Q: The target is an NTF2 fold immunity protein domain-containing protein from Flavobacteriaceae, possibly one domain of it: MKRAIVILLTLVFYSCMDTKAKENSGMNVKSPTQLTEEFIVDYKEWNDLAYILSNSDDESADEKIEKAYHDLILKYCSPDKKYQGIVYGSEADHCGEQEKITEEIIDDEVAIVKTTFKDREFDFMEYNYEYRYIKTDSKWILDEVYLVDEDGKYEGL

The starting nanobody, numbered sequentially along its chain, is: EVQLVESGGGLVQPGGSLRLSCAASGSTFILIAMAWYRQAPGKGRELVAGIASNGSTTYADSVKGRFTISRDNAKNTLYLQMNSLRPEDTAVYYCAFLFLDPEQFRRKSYWGQGTLVTVSS

Structure prediction before any mutation:
């Protein structure tokens, strides 16, 4: 018998402590790496809120979940961003304890931040993400998060 | 529901061999990975060998060169050939399959009940 529920609650608590202050000398513009670190934290928090709401008696849970996701997207992405369906669960697809930034590539007005995400149960499995940023008005705007495999890239937002 | 049927465990003397099998049946999503884990008395569960859908394999250092993981995709069956067995290999061995649900983009694992391997003189 797996006790994943107990382990999950413990890991969620310690995952939230993985946030680091990302202060640098360029205080008026956050780097793509800094934005990605913040997004991972905020995404995890949204996922966990959605999971709690979905298991509650709140008749407006779906509306609150959707609004919170809209707010997350608006914080990082263009107001015109069209996103995929809303997906959440007991495990977040982005989590600071499991996801590590491996590379930042900046080419003119486009940036890519690459990460690896280590599966919690199958600890030999890792997944690759790419966070694509576009520079607009001297700010980096998150365009999309891709799950990357040998055959292509799949939109996650 | 996916069901995993394990076989091949038992009692064997040091230096002997065993072959474990694990067959998956039932409705399945996209298969991502398969693995053998083991748990010895008083110890945590550890990876023995894993194989990803792209064919790449991983082995624990303690079993490299002695154990071989393999699969038969036509039969949805996972194998572990265990040679040169040692008393330290005594454990309950678990097979595990990792699937992707393409509608919800969720990974879901299924685990067998375990099969005991005992290596004693």
């Amino acid at each position: 018998m797996k006790r994943a529920i107990v382990i999950l609650l413990t890991l969620v608590f310690y995952s939230c402590m993985d946030t680091k202050a990302k202060e640098n000398s360029g205080m008026n513009v956050k780097s793509p790496t800094q934005l990605t670190e913040e997004f991972i934290v905020d995404y995890k928090e949204w996922n966990d809120l959605a999971y709690i709401l979905s298991n509650s008696d709140d008749e407006s849970a779906d509306e609150k979940i959707e609004k919170a996701y809209h707010d997350l997207i608006l914080k990082y992405c263009s107001p015109d961003k069209k996103y995929q369906g809303i997906v959440y669960g007991s495990e977040a697809d982005h989590c600071g304890e499991q996801e590590k930034i491996t590379e930042e590539i900046i080419d003119d007005e486009v940036a890519i931040v690459k990460t690896t995400f280590k599966d919690r149960e199958f600890d030999f499995m890792e997944y690759n993400y790419e966070y694509r940023y576009i520079k607009t008005d001297s700010k980096w705007i998150l365009d999309e998060v891709y799950l990357v495999d040998e055959d292509g890239k799949y939109e996650g937002l | 529901e996916v069901q995993l049927v394990e076989s091949g465990g038992g009692l064997v003397q040091p230096g002997g061999s065993l072959r474990l099998s694990c067959a998956a049946s039932g409705s399945t999503f996209i298969l991502i990975a398969m693995a053998w884990y083991r748990q010895a008395p008083g110890k945590g569960r550890e990876l023995v060998a894993g194989i990803a859908s792209n064919g790449s394999t991983t082995y624990a250092d303690s079993v490299k060169g002695r154990f071989t993981i393999s699969r038969d995709n036509a039969k949805n069956t996972l194998y572990l050939q265990m040679n040169s067995l040692r008393p330290e290999d005594t454990a309950v061995y678990y097979c595990a399959f990792l699937f992707l649900d393409p509608e919800q983009f969720r990974r879901k694992s299924y685990w067998g009940q375990g099969t005991l391997v005992t290596v004693s003189s």

A: All structures here are modelled, so every effect on binding is a prediction rather than a measurement.

Q: What does the first trial, R106F in the binder's CDR3, do?

A: It comes out behind in the prediction, and the starting design remains the running best. Arginine hydrogen-bonds to the backbone of target Y88, whereas with phenylalanine the binder cannot be placed reliably. The ring has no donor to replace that bond, which may explain the loss.

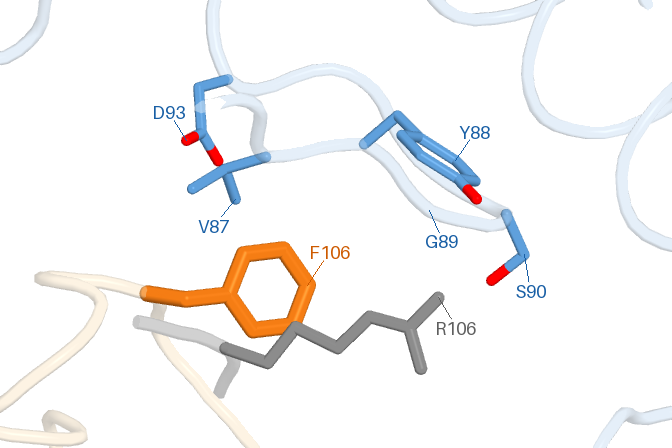
R106F is shown near target V87, Y88 and D93, with the old side chain gray, the new one orange and target residues blue. In every panel, a dashed line is a polar contact in that particular model; the text goes by what most predictions agree on, which may be fewer bonds.

Q: What about I32Y, in CDR1?

A: That gives a large predicted loss. Isoleucine only grazes target M125, and the tyrosine variant has no dependable placement. So slight a contact explains little, though the bulky ring may be hard to accommodate.

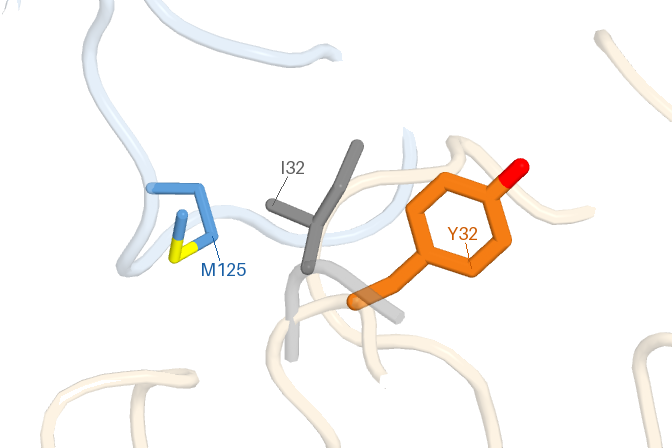
I32Y is shown beside target M125, with the variant laid onto the earlier pose.

Q: And A52K, in CDR2?

A: Predicted binding is stronger, making this the running best. Alanine contacts target M125, while lysine reaches F124 as well. Its long hydrocarbon stem can lie along these nonpolar side chains and leave the charged tip exposed to water.

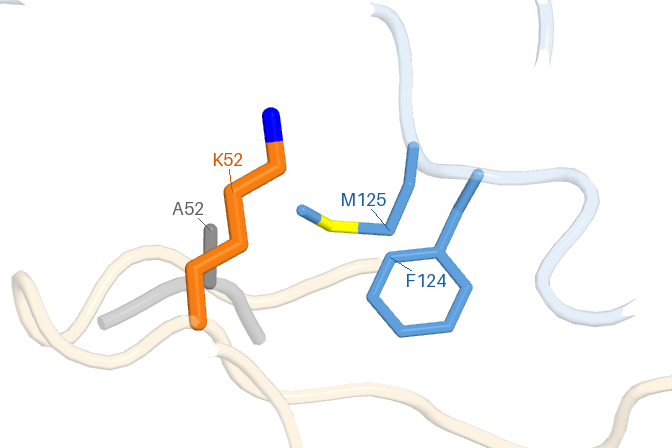
A52K is shown with target F124 and M125.

Q: With K52 in place, how does L98A in CDR3 fare?

A: It falls far behind in the prediction. Leucine nestles against target F122 and M125, and with alanine the modelled arrangement becomes uncertain. A lone methyl group probably leaves a gap in this hydrophobic contact.

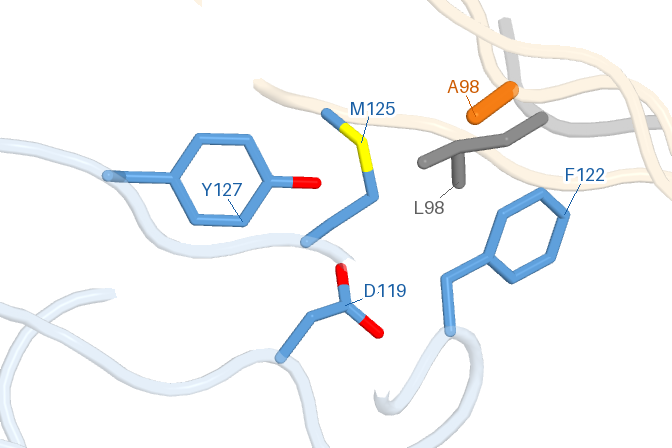
L98A is shown among target D119, F122, M125 and Y127.

Q: What happens with K52L?

A: The predicted effect is negative, so lysine stays. Leucine meets the same target residues, F124 and M125, so the contacts don't explain the difference. Lysine's flexibility or its positive charge near an acidic target may help, although no salt bridge appears.

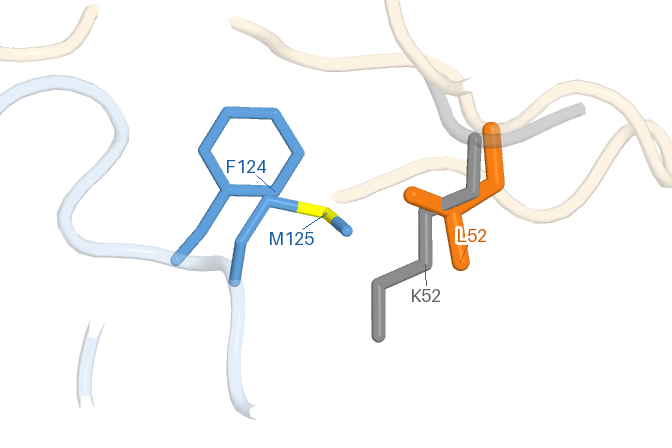
K52L is shown next to target F124 and M125.

Q: How about L98T?

A: Predicted binding is much weaker. Leucine's contacts with target F122 and M125 again give way to an unreliable placement. Threonine is shorter and partly polar, and together with the alanine result this suggests the site needs a sizeable nonpolar side chain.

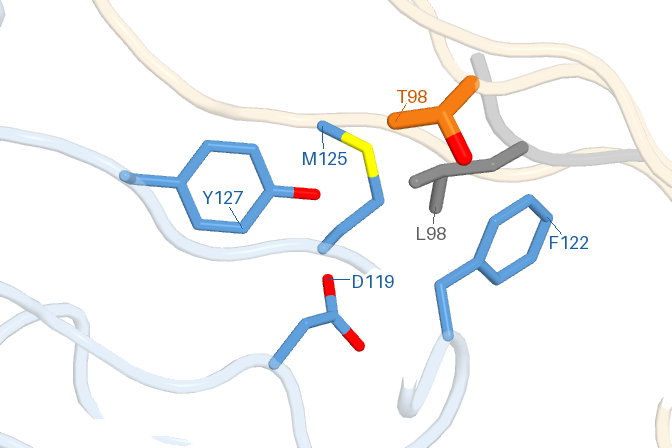
L98T is shown with target D119, F122, M125 and Y127.

Q: What does F105G do in CDR3?

A: It brings a predicted gain and joins K52 in the running best. Phenylalanine rests against target L147 and Y154, whereas glycine forms a backbone-to-backbone hydrogen bond with target E155. Binder L100 picks up the contact with Y154, and binder L98 and W111 gain contacts with target Y127 and E121, respectively. Binder A35 loses touch with target F122. Removing the ring seems to let the loop settle differently.

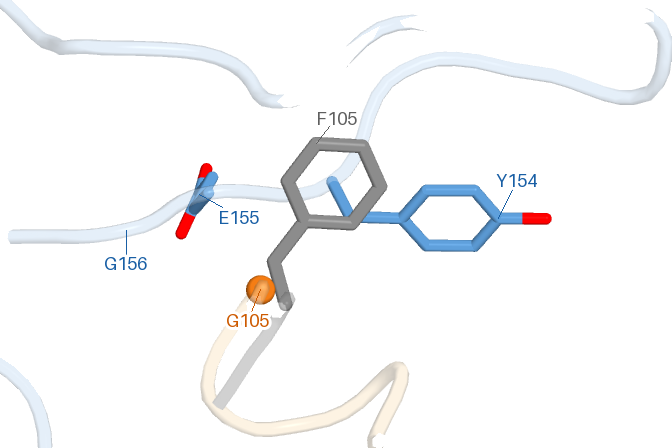
F105G is shown near target Y154, E155 and G156, with the old binder laid onto the new pose.

Q: And Q104S, next door?

A: This change comes out behind in the prediction. Glutamine brushes target G85, V87, E155 and G156, while serine keeps only faint contact with V87 and E155. Binder A35 regains target F122, but the shorter reach at 104 may cost more than that returns.

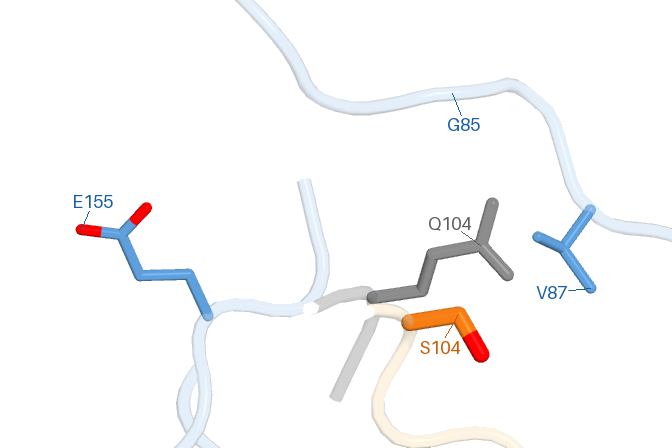
Q104S is shown with target G85, V87 and E155.

Q: What follows from R106G?

A: The predicted loss is large. In the running best, this arginine leans on target V87 and forms a salt bridge with D93, and glycine hardly reaches either. Binder L98 also loses target Y127, and binder L100 loses target L147 and Y154. Since phenylalanine also does worse here, arginine's long, charged side chain plausibly helps hold CDR3 in place.

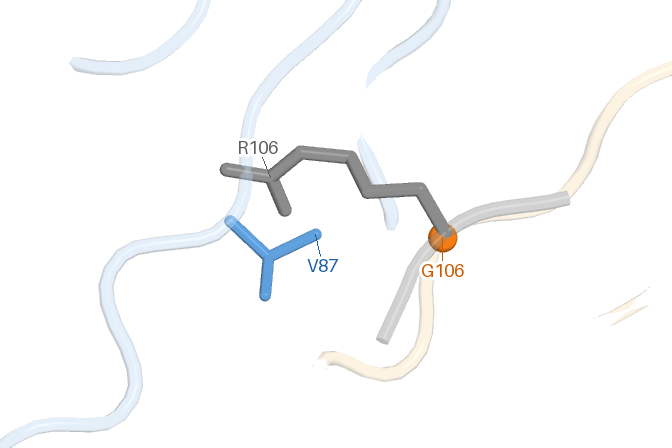
R106G is shown beside target V87, with the old binder laid onto the new pose.

Q: What about R107G, also in CDR3?

A: The predicted effect is strongly negative. Arginine makes a salt bridge with target D93, lies against Y127 and hydrogen-bonds to Y129. With glycine, the binder's position is no longer well defined. All those side-chain interactions go at once and the loop may loosen, so this trial cannot say which matters most.

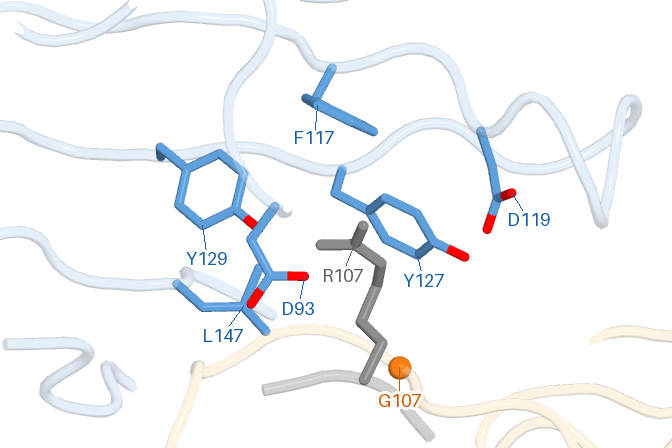
R107G is shown near target D93, Y127 and Y129, with the variant laid onto the earlier pose.

Q: How does Q104R compare with the running best?

A: It comes out about level in the prediction, and glutamine is kept. Arginine trades several glancing contacts for a firmer one with target G85. Set beside serine, this suggests that length helps here while positive charge adds little.

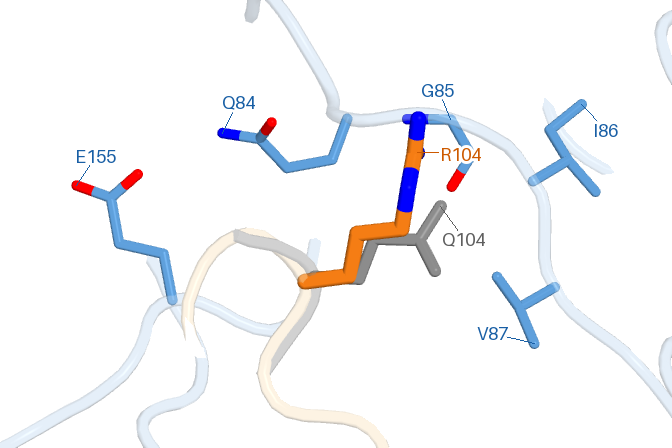
Q104R is shown with target Q84, G85, V87 and E155.

Q: And R107V?

A: It comes out ahead in the prediction and becomes the running best. Valine keeps the contact with target Y127 but gives up the salt bridge to D93 and the hydrogen bond to Y129. Binder L100 gains contact with target D149, while binder Y37 and W111 lose hydrogen bonds to target D123 and E121, respectively. Given the glycine result, what seems to count at 107 is nonpolar bulk against Y127. Valine's branched shape may also steady the loop.

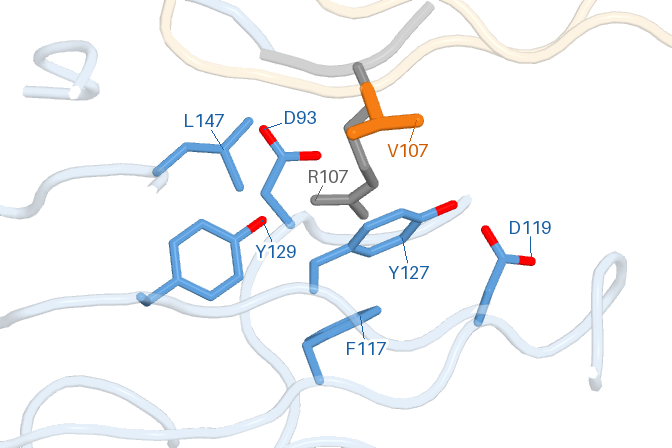
R107V is shown among target D93, D119, Y127, Y129 and L147.

Q: On that design, what does G105I do?

A: Predicted binding is far weaker. Isoleucine contacts target L147 and Y154, as phenylalanine does, but the backbone hydrogen bond to E155 disappears. Binder L100 loses target D149, although binder Y37 recovers a hydrogen bond to target D123. Both bulky residues trail glycine, probably because they keep the backbone from approaching the target's strand.

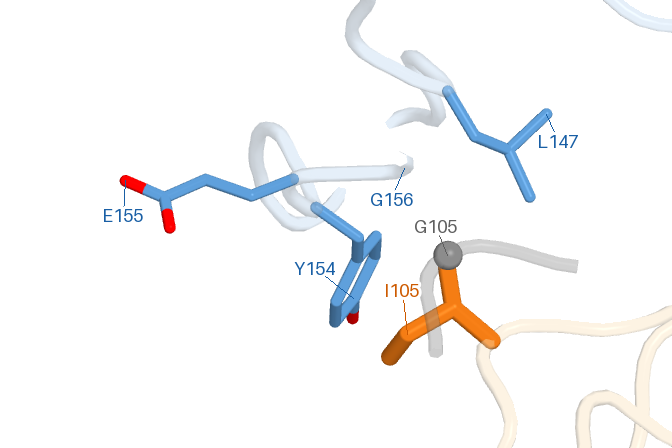
G105I is shown with target L147, Y154, E155 and G156.

Q: What about I51L, in CDR2?

A: Predicted binding is essentially unchanged, so isoleucine stays. Both residues only skim target F124, and swapping similar side chains at the fringe of the interface would be expected to matter little.

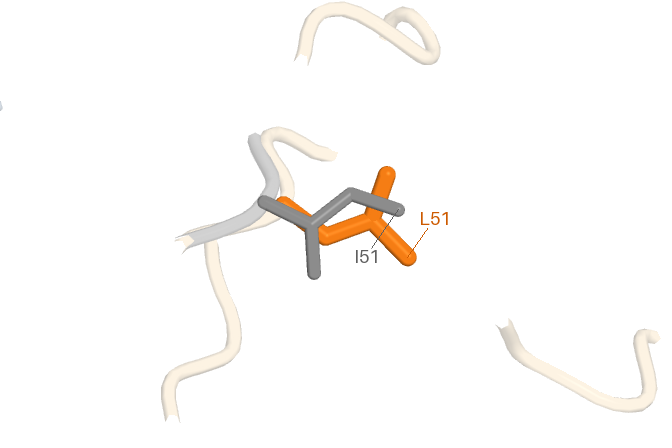
I51L is shown with no target residue close enough to be drawn.

Q: How does I32L fare?

A: The predicted effect is neutral, and the change is not kept. Isoleucine lightly touches target M125 and Y127. Leucine adds an equally faint contact with D149, while binder S109 loses target F122. This position appears to tolerate a similar aliphatic residue much better than tyrosine.

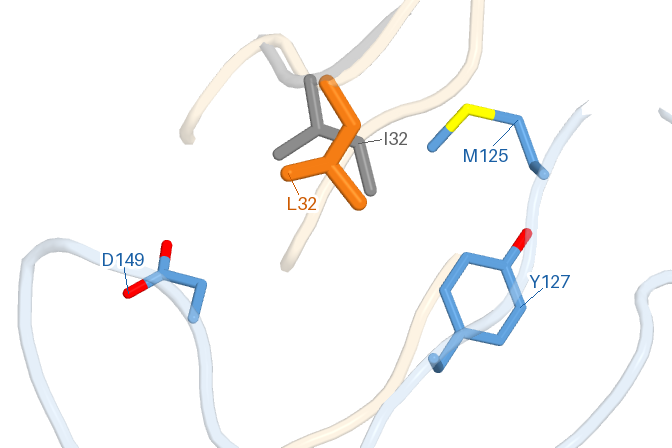
I32L is shown near target M125, Y127 and D149.

Q: Which design is best overall?

A: The one carrying A52K, F105G and R107V. It comes out far ahead of the start in the prediction, though its modelled interface is only moderately certain. Its sequence is: EVQLVESGGGLVQPGGSLRLSCAASGSTFILIAMAWYRQAPGKGRELVAGIKSNGSTTYADSVKGRFTISRDNAKNTLYLQMNSLRPEDTAVYYCAFLFLDPEQGRVKSYWGQGTLVTVSS

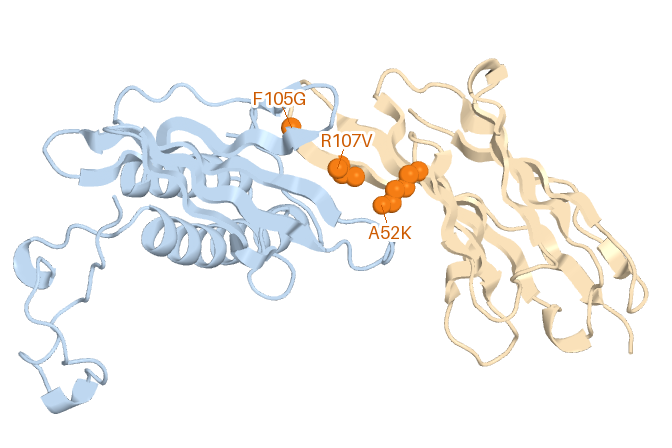
The final complex is shown with the target pale blue, the binder pale orange and the side chains that differ from the start as orange spheres.

Q: What does this target want from a binder?

A: The predictions favor covering its hydrophobic loop residues F122, F124 and M125. Binder L98 lies against F122, M125 and nearby Y127, and seems to need its full nonpolar bulk. Binder K52 covers F124 and M125, where lysine does better than alanine or leucine. Binder A33, A35, L47, T58, A96, S109 and W111 also meet this patch, and Y37 hydrogen-bonds to the backbone of target E121, but none of these is tested by a change.

Along the rest of CDR3, the predictions favor glycine at 105 for backbone pairing with target E155, arginine at 106 for target V87 and D93, and a compact hydrophobic valine at 107 against target Y127. A long polar side chain suits 104. Binder L100 and P102, also untested, rest against target Y154, with L100 reaching L147 and D149 too.

They disfavor small residues at binder position 98, tyrosine at 32, serine at 104, bulk at 105, phenylalanine at 106 and glycine at 106 or 107. They also caution against keeping every salt bridge on principle, since valine gives one up at 107 and still improves predicted binding.